The target is a SnoaL-like domain-containing protein from Actinomycetes: MTDAVTDAPTQQTAEAEVTAVVVAMYRALGDRAAFDAHLHPEITIWESDADALLHGLTALDELRDVRRERGADGPAPTSVGPEEIRADVWGDVAVVRYLLRATFPAPTADERFRVTDVLRREQTWRIVHHHAEKLA

We start from this 91-residue minibinder: GSSGFSVDYFSDEEEKIFARFQREHQALLEKFLREYAEAKKKGDKKKMEEVRAKYEKEVAELNAKNAKEMEEFRKKNPELSVAGRKARKRQ

The site takes in the target's helical residues V23, Y26 and R27, the neighbouring L29 and G30, and a basic helix carrying R64, R67 and R68. Beyond that helix, a loop runs into the strand containing T78, S79 and V80. Every structure and outcome here is computed rather than measured, so binding is always a prediction.

Our first trial changes the binder's third helix with R85P. Taken alone, this variant is predicted to bind less tightly than the starting design, which remains our best so far, the incumbent. R85 only grazes target R68, and the proline variant cannot be placed reliably, so contacts explain little. Proline may disturb the helix.

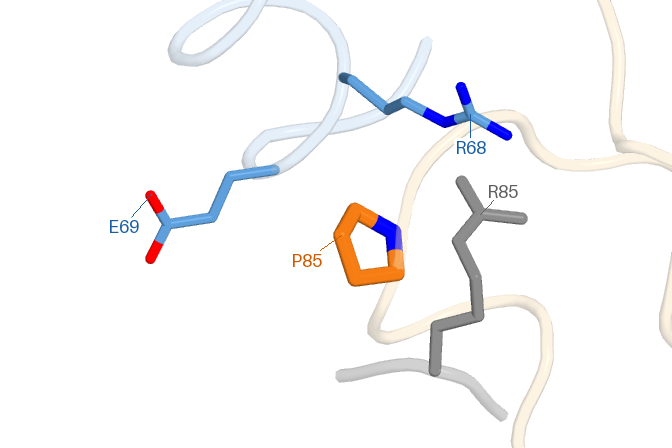
R85P is shown near target R68 and E69, with the old side chain gray, the new one orange and target residues blue. These views use one predicted model apiece and draw its polar contacts as dashes; the text goes by what most predictions agree on, which may be fewer bonds.

If the binder undergoes Q22S, the complex is expected to form far less readily. From the first helix, Q22 hydrogen-bonds to the backbone of target Y26 and V80 and rests against target L29 and V80. The variant's position is uncertain, but serine is probably too short to make that bridge.

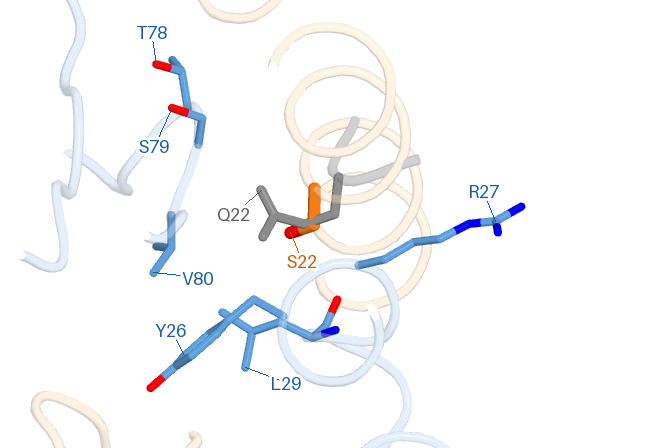
Q22S is laid onto the incumbent's pose, beside target Y26, L29 and V80.

Judged against the incumbent, F18M confers diminished predicted binding. One turn away from Q22, the binder's F18 lies against target L29 and the stretch from P77 to V80. We have no dependable pose for methionine, though a flexible chain may cover this patch less well than a flat ring.

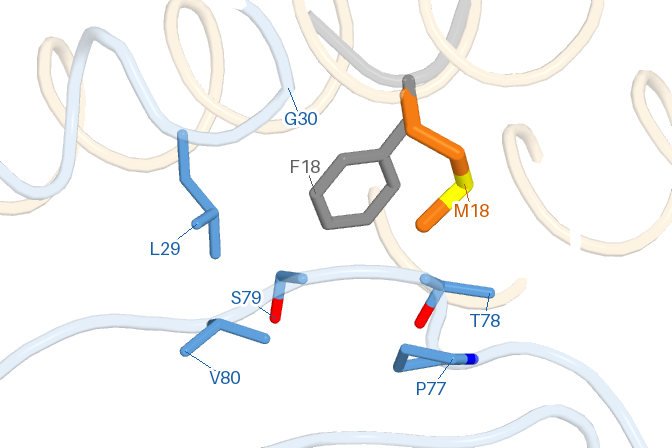
F18M is laid onto the incumbent's pose, among target L29, P77 and V80.

The variant combining D8E and Q22M is predicted to bind far less tightly. In the binder's opening loop, D8 forms a salt bridge with target R67, touches R64 and makes a backbone hydrogen bond to R68. The new contacts are unresolved. Methionine lacks the hydrogen-bonding amide of Q22, but this trial cannot separate the changes.

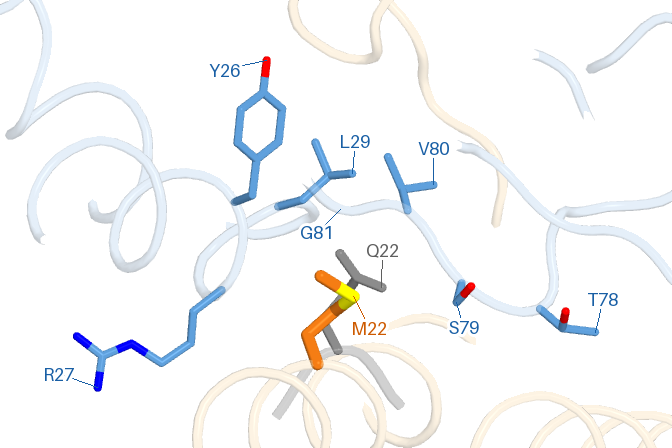
Q22M appears with target Y26, L29 and V80.

With Q22Y, the modelled complex forms far less readily, and no clear pose emerges. Tyrosine can hydrogen-bond, but its bulky ring presumably cannot meet the backbone of target Y26 and V80 as glutamine does.

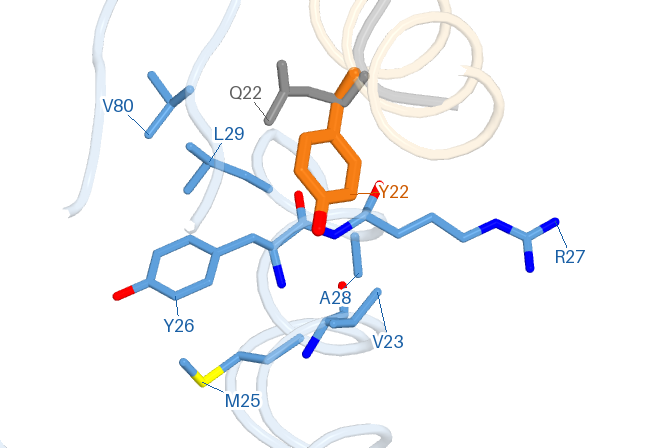
Q22Y is laid onto the incumbent's pose, near target Y26, R27 and V80.

Back in the opening loop, S3T confers essentially no change in predicted binding. Serine's hydrogen bond to target E47 gives way to one with E111, and threonine, with its extra methyl, touches target A102 and F113. Binder D8 also gains salt bridges to target R32 and R64. The rearrangement brings no clear advantage, so we keep serine.

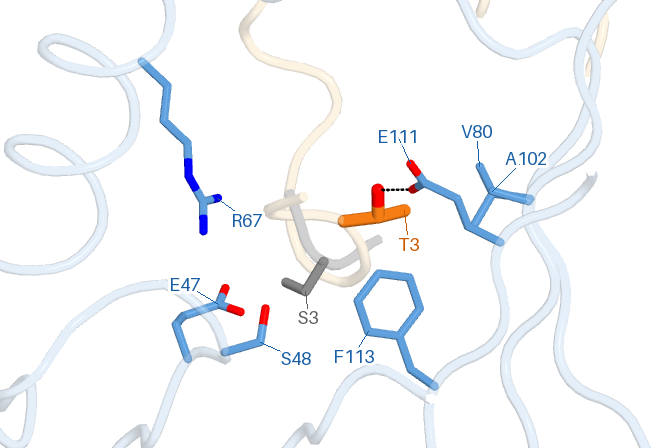
S3T is shown with target E47, A102, E111 and F113.

Taken alone, Q26D is expected to bind less tightly than the incumbent. Q26, in the first helix, leans on target R27. An acid beside arginine sounds attractive, yet the variant has no trustworthy pose. Aspartate's poor fit to helices may outweigh any attraction.

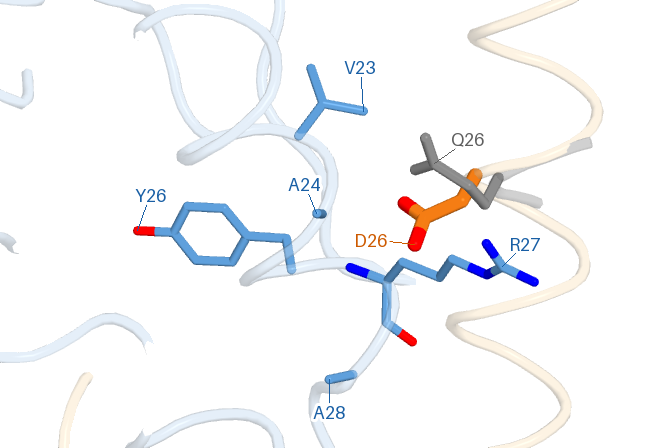
Q26D is laid onto the incumbent's pose, beside target V23 and R27.

If the binder undergoes D12F, the complex is predicted to form about as readily, and D12 stays. Early in the first helix, a salt bridge to target R68 becomes a ring lying against that arginine. Binder D8 gains a salt bridge to target R70, while binder Y9 loses touch with target G71. These exchanges may roughly cancel.

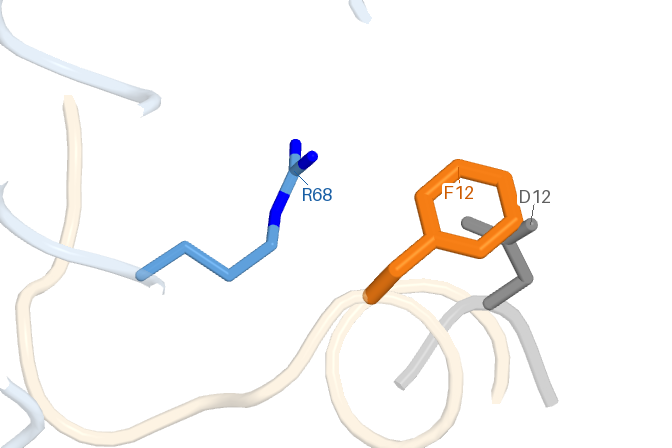
D12F appears beside target R68.

Against the incumbent, Q22E confers greatly diminished computed binding. Glutamate has nearly glutamine's shape, but it is charged and cannot donate a hydrogen bond to a backbone carbonyl. Without a reliable pose we can only infer, but serine, tyrosine and glutamate all suggest that target Y26 and V80 need a neutral amide with glutamine's reach.

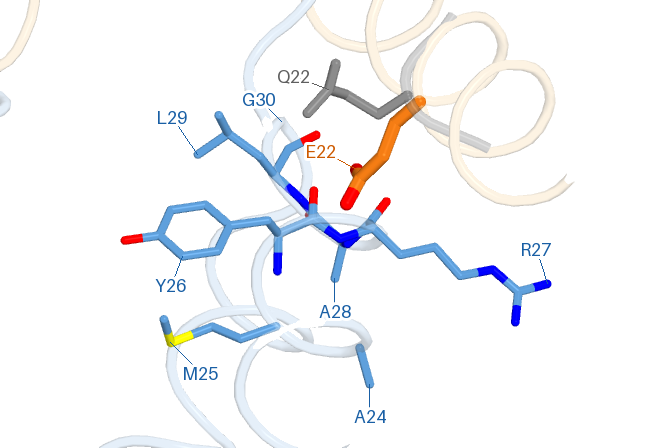
Q22E is laid onto the incumbent's pose, near target Y26, R27 and L29.

Taken together, D8E and F18L are predicted to make binding less tight. The acid facing target R67 grows longer, and the ring against target L29 and P77 becomes a smaller, branched group. Either could spoil the fit, and neither can be located with confidence.

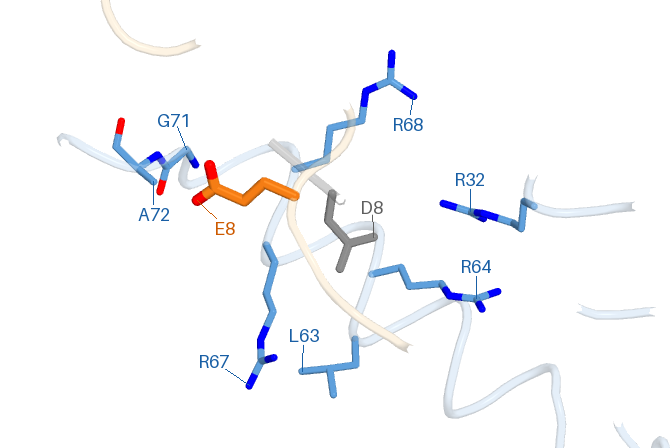
D8E is shown among target R64, R67 and R68.

With F18A, the complex is expected to form less readily, so the starting design is still the incumbent. The pose is uncertain, but a methyl group could hardly span target L29, P77 and V80. As with methionine, losing the ring seems costly.

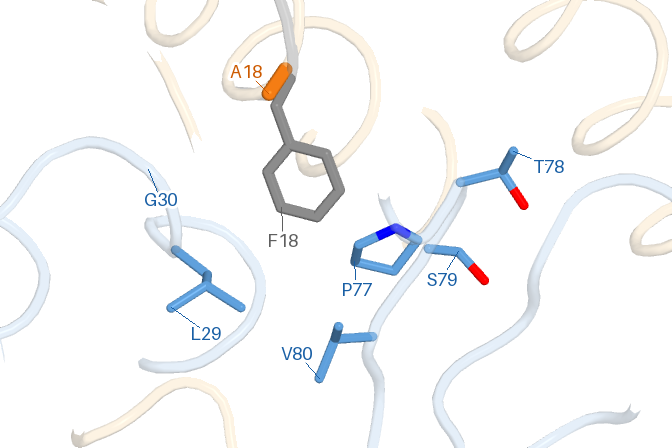
F18A is laid onto the incumbent's pose, facing target L29, P77 and V80.

Judged against the incumbent, E15Q confers greatly improved predicted binding, and we carry it forward. This first-helix residue gives up a salt bridge to target R68, and glutamine merely brushes G30 and R68. Meanwhile the binder's opening loop changes partners: D8 gains a salt bridge to target R64, Y9 meets target R67, and F5 trades target F35, L39 and I45 for F113. The local contacts don't explain the gain, which may come from that rearrangement.

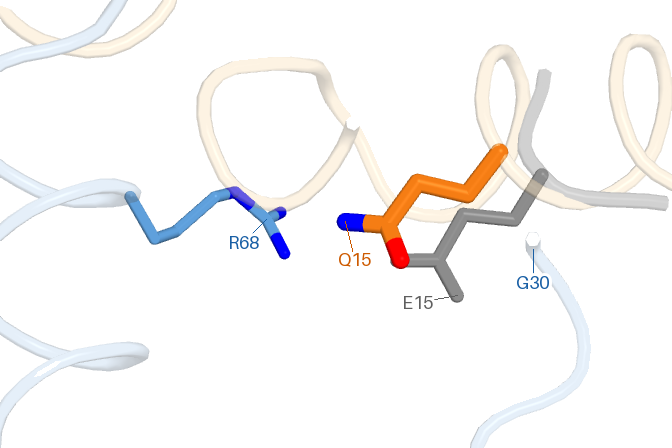
E15Q appears with target G30 and R68.

Adding Q26A gives a variant predicted to bind far more tightly still, and it becomes the incumbent. Alanine keeps the contact with target R27. Binder Y9 gains a hydrogen bond to target R70, while F18 and Q22 pick up contacts with target T78 and L29, respectively. A small, helix-favoring residue may seat this helix better than either glutamine or aspartate.

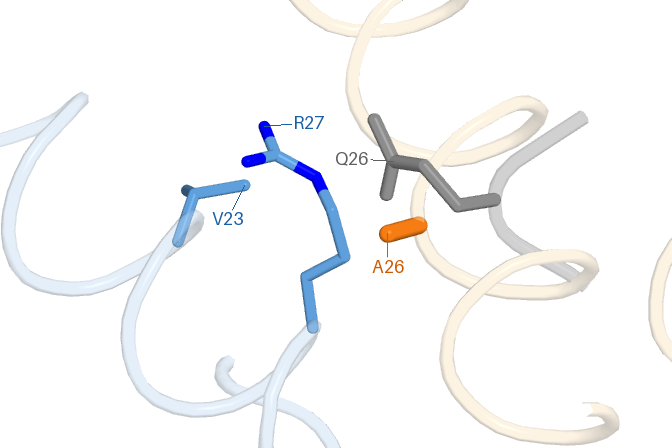
Q26A is shown beside target V23 and R27.

If the binder now undergoes M70W and R74Y, the modelled complex forms more readily, and both changes are kept. In the second helix, M70 only skims target A76, whereas tryptophan lies against it and hydrogen-bonds to the backbone of P77. Position 74 hardly reaches the target before or after. Binder F21 and N66 gain contacts with target T78, although F18 loses its own, among other losses. Tryptophan looks the likelier contributor, but no variant isolates it.

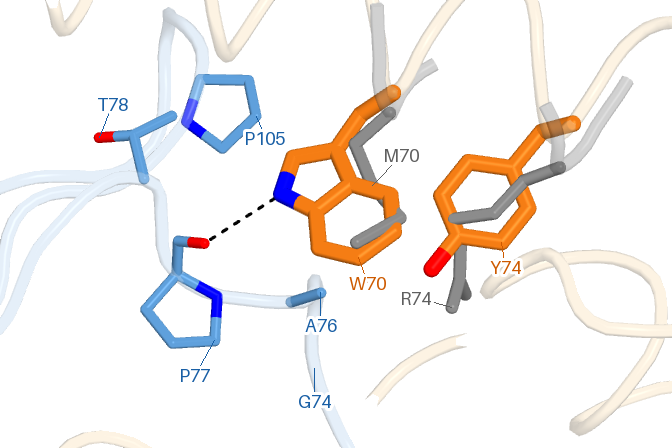
M70W and R74Y appear with target G74, A76, P77 and T78.

Compared with this incumbent, F10Y with E38A confers about the same predicted binding, and neither is kept. In the opening loop, tyrosine preserves the ring's contacts with target A72, P75, A76 and P77 and adds hydrogen bonds to the backbone of G74 and P75. Those may only repay the cost of taking the hydroxyl out of water. Binder position 38, in the first helix, makes no lasting contact either way.

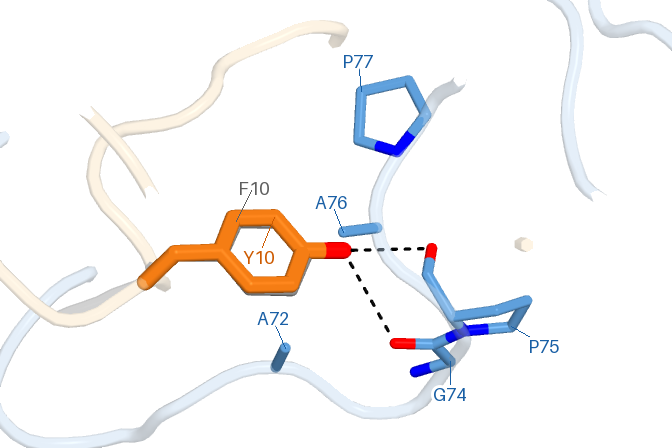
F10Y is shown against target A72, G74, P75, A76 and P77.

Taken alone, F5Y is expected to bind about as tightly as the incumbent, so F5 stays. Both rings reach from the opening loop to target L100 and F113. Tyrosine also touches target A132 and turns the contact with E47 into a hydrogen bond. Again, a hydroxyl appears to be tolerated without helping.

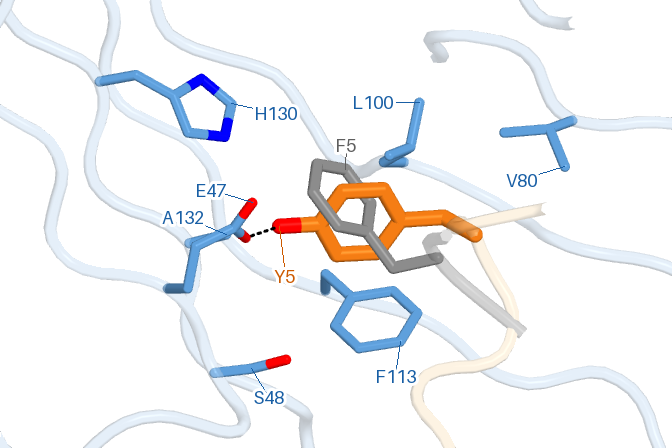
F5Y appears among target E47, L100, F113 and A132.

The best design overall carries E15Q, Q26A, M70W and R74Y, and is predicted to bind far better than the start, with a confidently modelled interface: GSSGFSVDYFSDEEQKIFARFQREHAALLEKFLREYAEAKKKGDKKKMEEVRAKYEKEVAELNAKNAKEWEEFYKKNPELSVAGRKARKRQ

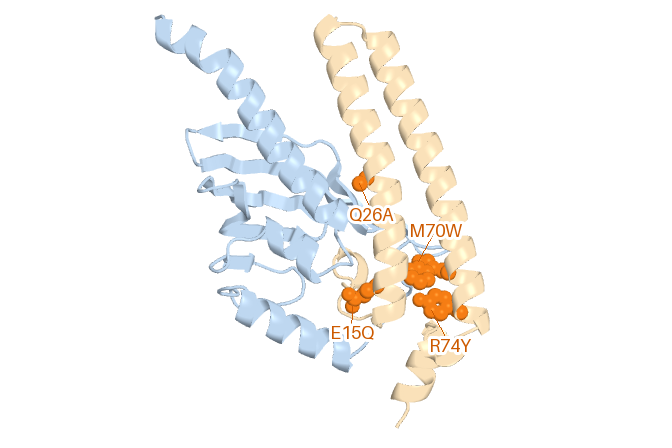
The whole final complex shows the target in pale blue and the binder in pale orange, with side chains that differ from the start as orange spheres.

So what does this target want from a binder? In the first helix, the predictions favor glutamine at 22 to bridge the backbone of target Y26 and V80, and phenylalanine at 18 to cover target L29, P77 and V80. They prefer neutral glutamine to glutamate at 15, and a small alanine at 26, facing target R27. In the second helix, they favor tryptophan at 70, against target A76 and P77, together with tyrosine at 74.

The favored design's opening loop offers aromatic rings at 5, 9 and 10, and an acid at 8 for the target's arginines. Extra hydroxyls at 5 and 10 bring no clear predicted gain. The predictions argue against replacing the binder's Q22, removing the ring at 18, or putting aspartate at 26 or proline at 85.